Designing a minibinder against a bacterial DUF3224 domain-containing protein

The target was a bacterial DUF3224 domain-containing protein: MKINVLKKLGFNHVLISLLIMSGSIASFEVEGESFEANFNISSWTSYDGKSVITSEGLVGEGYGKVYLTHTFKVNSSDGMSGDFIGQARTIEKGGEMRFASLQGIWKREGTIVTMYTLDSVTNGVMNYAKGSVDLYAGTLKFAVYPID

The starting binder was: SSSLAESALWPGMELSPDAHPLTEEERIRDTRRGILNAINSNPRASKWSPEKKRALLEQMMRDALS

This is the structural model for those sequences.
């Protein structure tokens, strides 16, 4: 039994074989369960050739209030895509705090900025998040997938 | 959009002097570069195997280019 070694690479790779020992099969899946996280933009400003958005929202029952900062920069020739770094700060009702480092890419089409985010919480939790910023509505919405 | 430089810039951003609309190949290249930057700048990246990094890259590429 080596089911955990045979991480999904897609059903078309059945030829990779059921018994692979010479090295780890590092298959990462982001198809599992996700939870939704919603935020409102609290500020949009600029600094040092970058665009900075702060936002805030409640995430789930009892998780706490989350504050985000995203700093976006262009890394494409058409100015419609790039990368970002960011930070998340969470405060629970009982006063416990958590922090996360965020990194990812963004693509803009009109008023919508699509984002693909990796985060690393100081308690060791790792997430992948897919979502968007609606610059006109002033909202952020993400599907968050915990990862190892 | 043909008016990329006029309407595309966010406050505080600048385009290079040779800005141009992207070909599909350039879009893929830029997307991959950005994802690699994100993966390699994650504070936990040193703990990921090369194979885990590749799998994450492949997943994020599928999502971003779909």
């Amino acid at each position: 039994m080596k089911i955990n070694v045979l991480k999904k690479l897609g059903f078309n790779h059945v030829l990779i074989s059921l018994l692979i020992m010479s090295g780890s099969i590092a298959s990462f899946e982001v198809e599992g369960e996700s939870f939704e996280a919603n935020f409102n933009i609290s500020s949009w400003t600029s600094y040092d050739g970058k665009s900075v958005i702060t936002s805030e929202g409640l995430v789930g029952e009892g998780y706490g209030k989350v504050y985000l900062t995203h700093t976006f920069k262009v890394n494409s020739s058409d100015g419609m895509s790039g990368d970002f770094i960011g930070q998340a700060r969470t405060i629970e009702k009982g006063g416990e705090m958590r922090f996360a480092s965020l990194q990812g890419i963004w693509k803009r089409e009109g008023t919508i900025v699509t984002m693909y985010t990796l985060d690393s919480v100081t308690n060791g939790v790792m997430n992948y998040a897919k979502g968007s910023v609606d610059l006109y509505a002033g909202t952020l919405k993400f599907a968050v997938y915990p990862i190892d | 959009s043909s008016s990329l430089a006029e309407s595309a810039l966010w406050p505080g951003m600048e385009l290079s002097p040779d800005a141009h609309p992207l070909t599909e190949e350039e879009r893929i290249r830029d997307t991959r570069r950005g994802i690699l930057n994100a993966i390699n700048s994650n504070p936990r990246a040193s703990k990921w195997s090369p194979e885990k990094k590749r799998a994450l890259l492949e997943q994020m590429m599928r999502d971003a280019l779909s």

Nothing was measured in a lab: the structures were predicted, and each effect was judged by how a model scored the interface.

Round 1 made L56F and A64L and scored below the starting design, which remained the template for further edits. In the binder's third helix, Phe56 reached beyond target Phe28 to Leu118 and Tyr128, but binder Ile39 and Met60 lost their hold on that leucine. Leu64 lacked alanine's backbone hydrogen bond to target Lys107. The added bulk may have displaced useful packing.

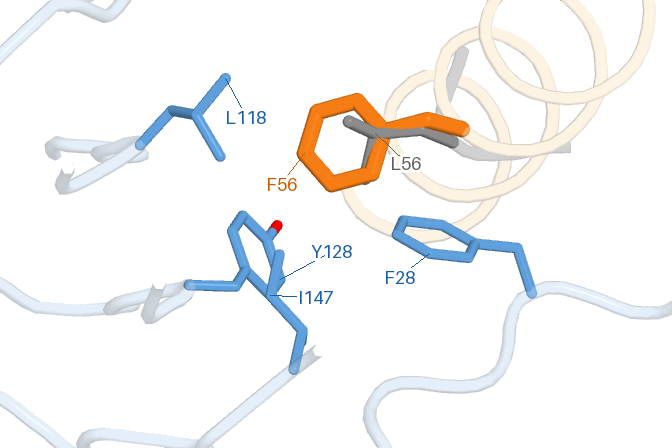
L56F beside target Phe28, Leu118 and Tyr128, with the old side chain gray, the new one orange and target residues blue. The close-ups each come from a single predicted structure, whose polar contacts are dashed; the description keeps to bonds found in a majority of the models.

Round 2 tried L9V, E51D and K52H and scored level with the template, so none was kept. The shorter Asp51 lost a hydrogen bond to target Ser24, apparently a dispensable one. Binder positions 9 and 52 only grazed the target before and after.

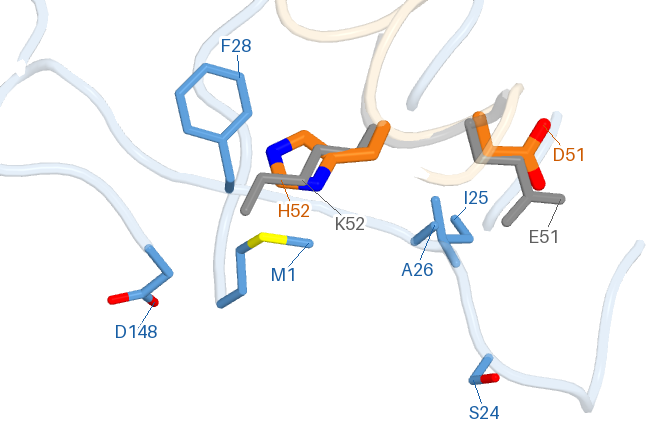
K52H and E51D with target Ser24, Phe28 and Asp148.

In round 3, A8V and A64I scored far below the template. Both kept their backbone hydrogen bonds and added packing, Val8 against target Gly79 and Ile64 against target Ile105 and Lys107, so the contacts did not explain the drop. One possibility is that these beta-branched residues suited their helices less well than alanine.

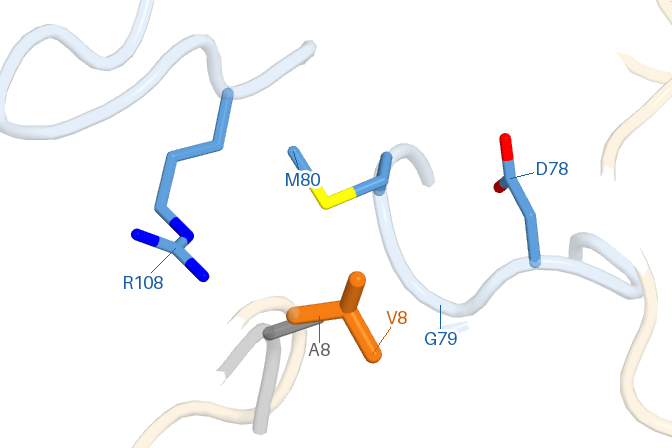
A8V with target Gly79, Met80 and Arg108.

Round 4 combined R33E, R44Y and L56I, scored above the template and replaced it. In a binder loop, Tyr44 traded arginine's contact with target Met126 for packing on Ser120 and a hydrogen bond to the Val121 backbone. Ile56 added target Leu118 to its Phe28 contact, while Glu33 gave up a hydrogen bond to target Asn75. Better hydrophobic coverage may have helped, though no edit was tested alone.

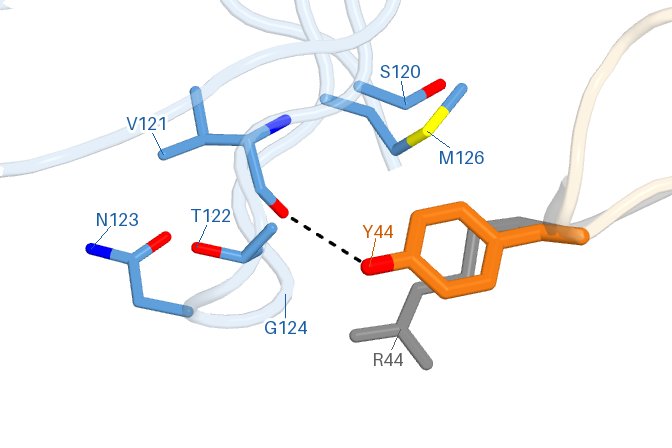
R44Y with target Ser120, Val121 and Met126.

With S7A and N42T, round 5 scored above the template, and both edits were carried forward. Ala7, a good helix former, settled against target Met80 from the first helix. In the loop, Thr42 still touched target Gln103 but lost asparagine's hydrogen bonds to it and Ser120. Binder Pro43 now bonded to that serine through its backbone, and Ile39 regained target Leu118, suggesting a better-seated loop.

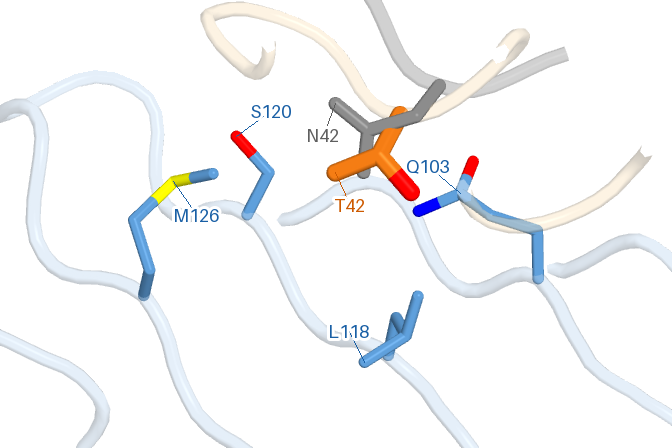
N42T with target Gln103, Leu118 and Ser120.

Round 6, I39V with I56V, scored below the template. Val39 still met target Leu118, but Val56 kept only target Phe28, losing Leu118 and Ile147. Each valine was a carbon smaller, which probably left this hydrophobic patch underfilled.

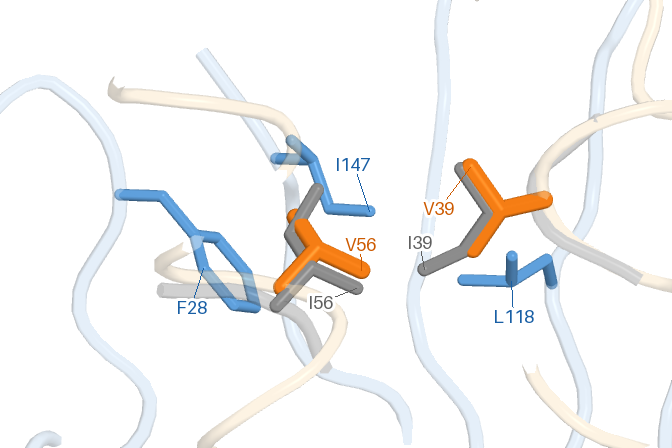
I56V and I39V with target Phe28, Leu118 and Ile147.

Round 7 introduced W10F, D30L and I56L and scored about even, leaving the template unchanged. Phe10 stayed among target Phe72, Trp106 and Val113, exchanging Arg108 for Trp44 and Leu135, so a smaller aromatic seemed tolerable. Leu30 picked up target Ser76, and Leu56 held target Leu118 and Ile147 while losing Phe28.

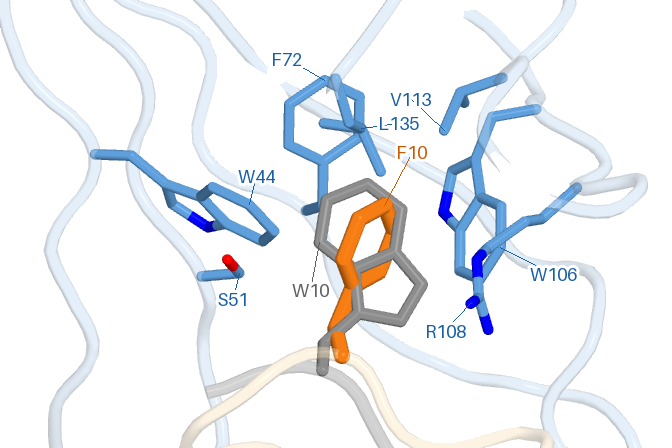
W10F with target Trp44, Phe72, Trp106 and Arg108.

I35L, I39M and Y44Q scored on a par with the template in round 8 and were dropped. In the second helix, Leu35 and Met39 preserved the contacts with target Ile105 and Leu118, as similar hydrophobic residues often do. Gln44 swapped some of tyrosine's packing for hydrogen bonds to target Ser120 and Val121, perhaps an even trade.

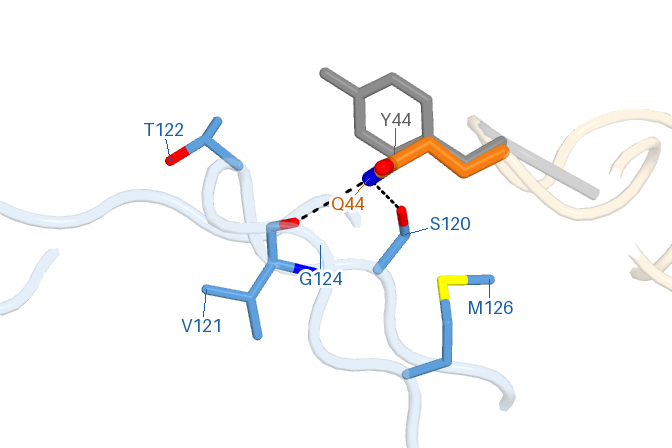
Y44Q with target Ser120, Val121 and Met126.

Round 9 made A8E, S41N and M60F, which scored below the template. Binder positions 8 and 41 stayed peripheral. Phe60 retained methionine's partners and added target Ile105 and Thr117, while binder Thr42 slipped off target Gln103. A rigid ring may have fitted less well than flexible methionine, but the contacts left the cause unclear.

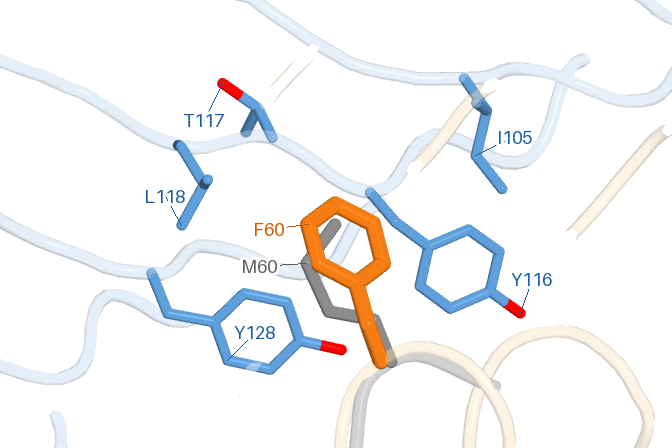
M60F with target Ile105, Tyr116, Leu118 and Tyr128.

In round 10, L9I, P11A and D30L scored above the template, and all were kept. Pro11 had rested on target Trp44, whereas Ala11 formed backbone hydrogen bonds with target Gly49 and Lys50. The backbones of binder Ile9, Trp10 and Gly12 gained bonds to target Ser46, Ser51 and Asp48, respectively, and Leu30 packed against target Ser76. Removing proline, which restricts the backbone and has no amide hydrogen, plausibly allowed this pairing, although its effect was not isolated.

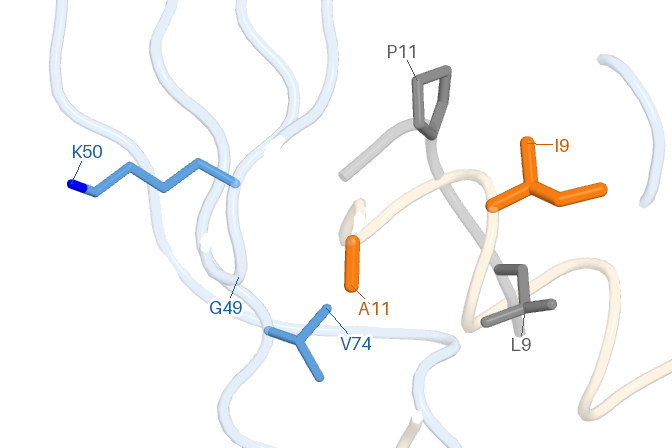
P11A and L9I with target Gly49, Lys50 and Val74, the old binder overlaid on the new pose.

Round 11 tested P43K, E51M and D63M and scored far below the template. Asp63 had made a salt bridge with target Lys130 and hydrogen bonds to Tyr128 and Tyr116; uncharged Met63 merely leaned on that Tyr128. Lys43 also lost proline's packing on target Ser101 and Ser120, while binder position 51 stayed marginal. Either loss could have mattered.

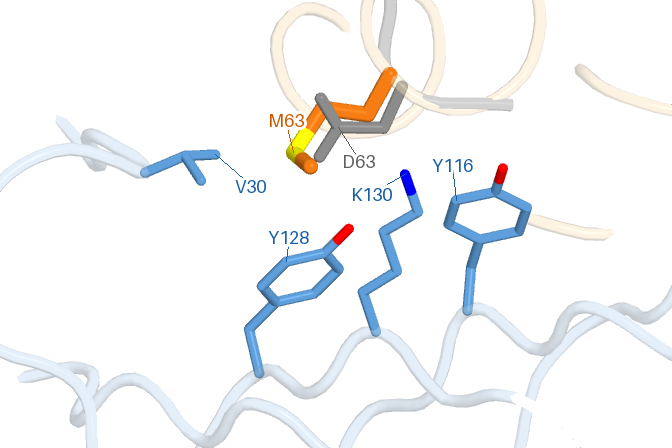
D63M with target Tyr116, Tyr128 and Lys130.

For round 12, A38H, I39W and I56F gave a design that scored far below the template. His38 spread from target Gln103 to Gly104, Thr117 and Leu118, and both Trp39 and Phe56 pressed on that same leucine. Binder His20 meanwhile lost contacts with target Ser77. Three larger side chains converging on one spot may have crowded the interface.

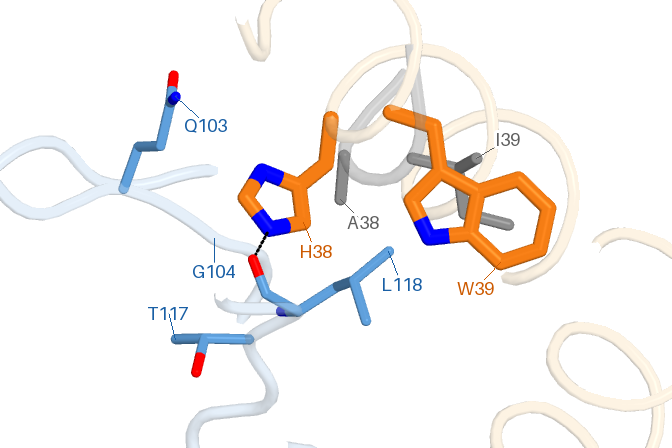
A38H and I39W with target Gln103, Gly104, Thr117 and Leu118.

Round 13 brought A19V, L22Q and L30E, scored level with the template and was not adopted. Val19 reached target Asp78, Gln22 let go of target Ser76, and Glu30 gained hydrogen bonds to target Ser77 as binder His20 lost some. This polar target loop seemed to accept alternative partners.

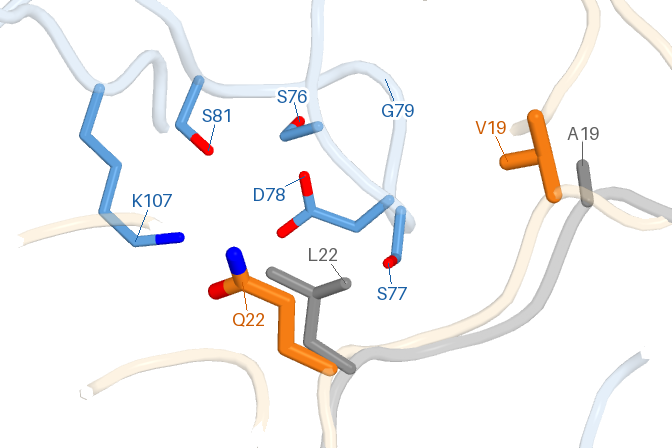
L22Q and A19V with target Ser76, Ser77 and Asp78, the old binder overlaid on the new pose.

W10F, I39N and P43T scored far below the template in round 14. Phe10 remained in the aromatic pocket, but polar Asn39 nearly lost target Leu118, and Thr43 kept none of proline's contacts with target Ser101 and Ser120. Since W10F had been tolerated in round 7, the other two edits were the likelier causes.

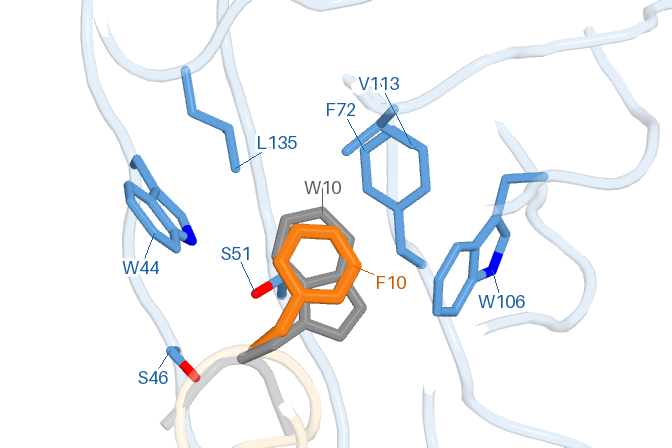
W10F with target Trp44, Ser46, Phe72 and Trp106.

Round 15 paired L22F with E51R and scored below the template. Phe22 touched target Ser76 and Asp78 just as leucine had, and Arg51 found no lasting partner where glutamate had only brushed target Ala26. Binder Met13 came off target Asp48, but these small shifts offered no clear explanation.

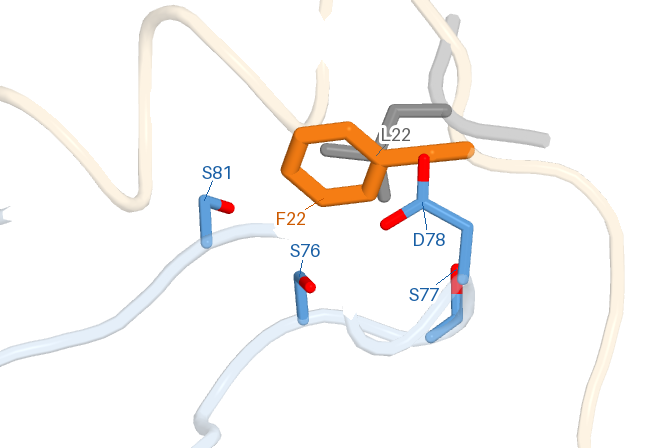
L22F with target Ser76, Ser77 and Asp78.

In round 16, S3E, E6D and W48L scored about the same as the template, which stayed in place. Binder position 3 remained off the interface, the shorter Asp6 lost a salt bridge to target Arg108, and Leu48 kept target Met126 but not Ile147. These contacts were perhaps minor, or offset by new ones such as binder Thr42's hydrogen bond to target Ser120.

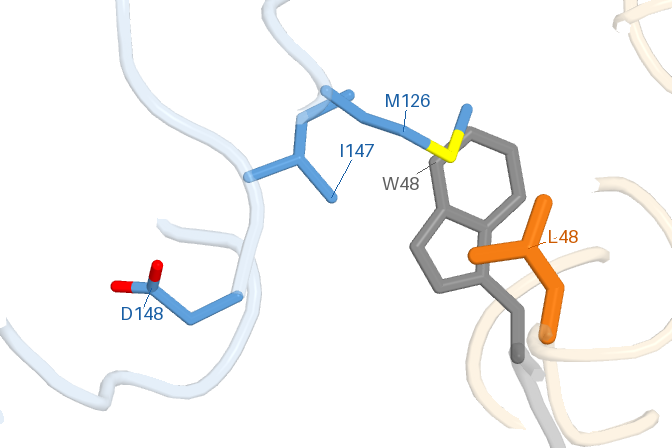
W48L with target Met126, Ile147 and Asp148.

Round 17, with T42S, A45V and D63P, scored far below the template. Pro63 kept target Tyr116 but lost the Lys130 salt bridge and the Tyr128 hydrogen bond, echoing round 11; proline may also have strained the helix. Ser42 lost threonine's grip on target Gln103, and Val45's new contact with target Leu118 evidently did not compensate.

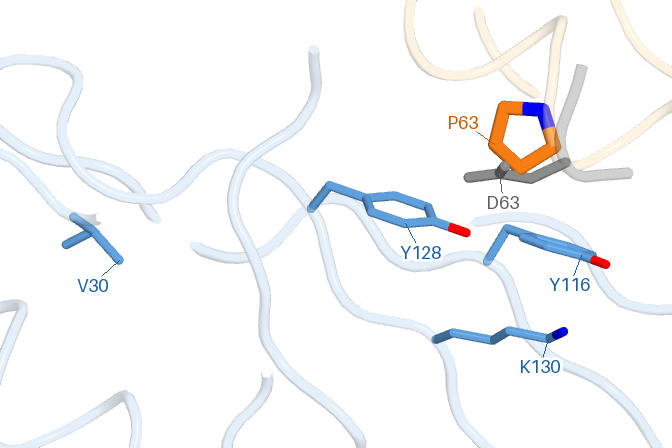
D63P with target Tyr116, Tyr128 and Lys130.

G12Q and A64L, in round 18, scored far below the template. Gln12 lost glycine's backbone bond to target Asp48, and neighboring bonds to target Ser46 and Gly49 went too, suggesting that the binder loop needed glycine's flexibility. Leu64 added packing on target Ile105 and Lys107, yet every design that enlarged Ala64 had fared worse, always alongside another edit.

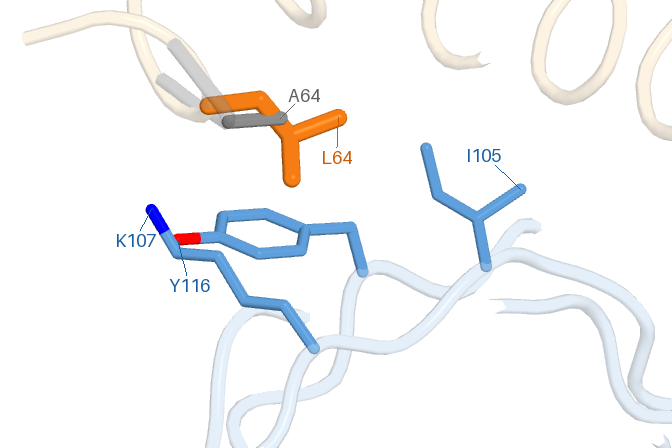
A64L with target Ile105, Lys107 and Tyr116.

The best design was the round 10 template, which scored far above the start and had a confidently predicted interface. It carried S7A, L9I, P11A, D30L, R33E, N42T, R44Y and L56I: SSSLAEAAIWAGMELSPDAHPLTEEERIRLTREGILNAINSTPYASKWSPEKKRAILEQMMRDALS

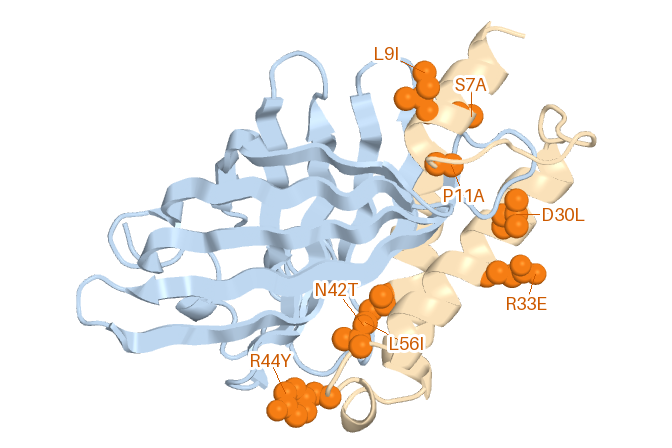
The final complex, with the target pale blue, the binder pale orange and side chains changed from the start as orange spheres.

Because edits came in groups, the preferences at single positions were inferred. The predictions favored an aromatic at binder position 10, in the pocket of target Trp44, Phe72 and Trp106, followed by Ala11 and Gly12 for backbone pairing with target residues 48 to 50. Around target Leu118, they favored medium-sized hydrophobic binder residues: isoleucine or methionine at 39, isoleucine or leucine at 56, and methionine at 60. They also favored binder Thr42 and Pro43 against target Gln103 and Ser120, and binder Asp63 facing target Lys130 and Tyr128.

The things to avoid in the binder, by the same predictions, were enlarging Gly12, Ala38 or Ala64, placing aromatics at 39, 56 or 60, shrinking 39 and 56 or making 39 polar, and replacing Pro43 or Asp63. Extra contacts from a bigger side chain were no guarantee of a better predicted interface.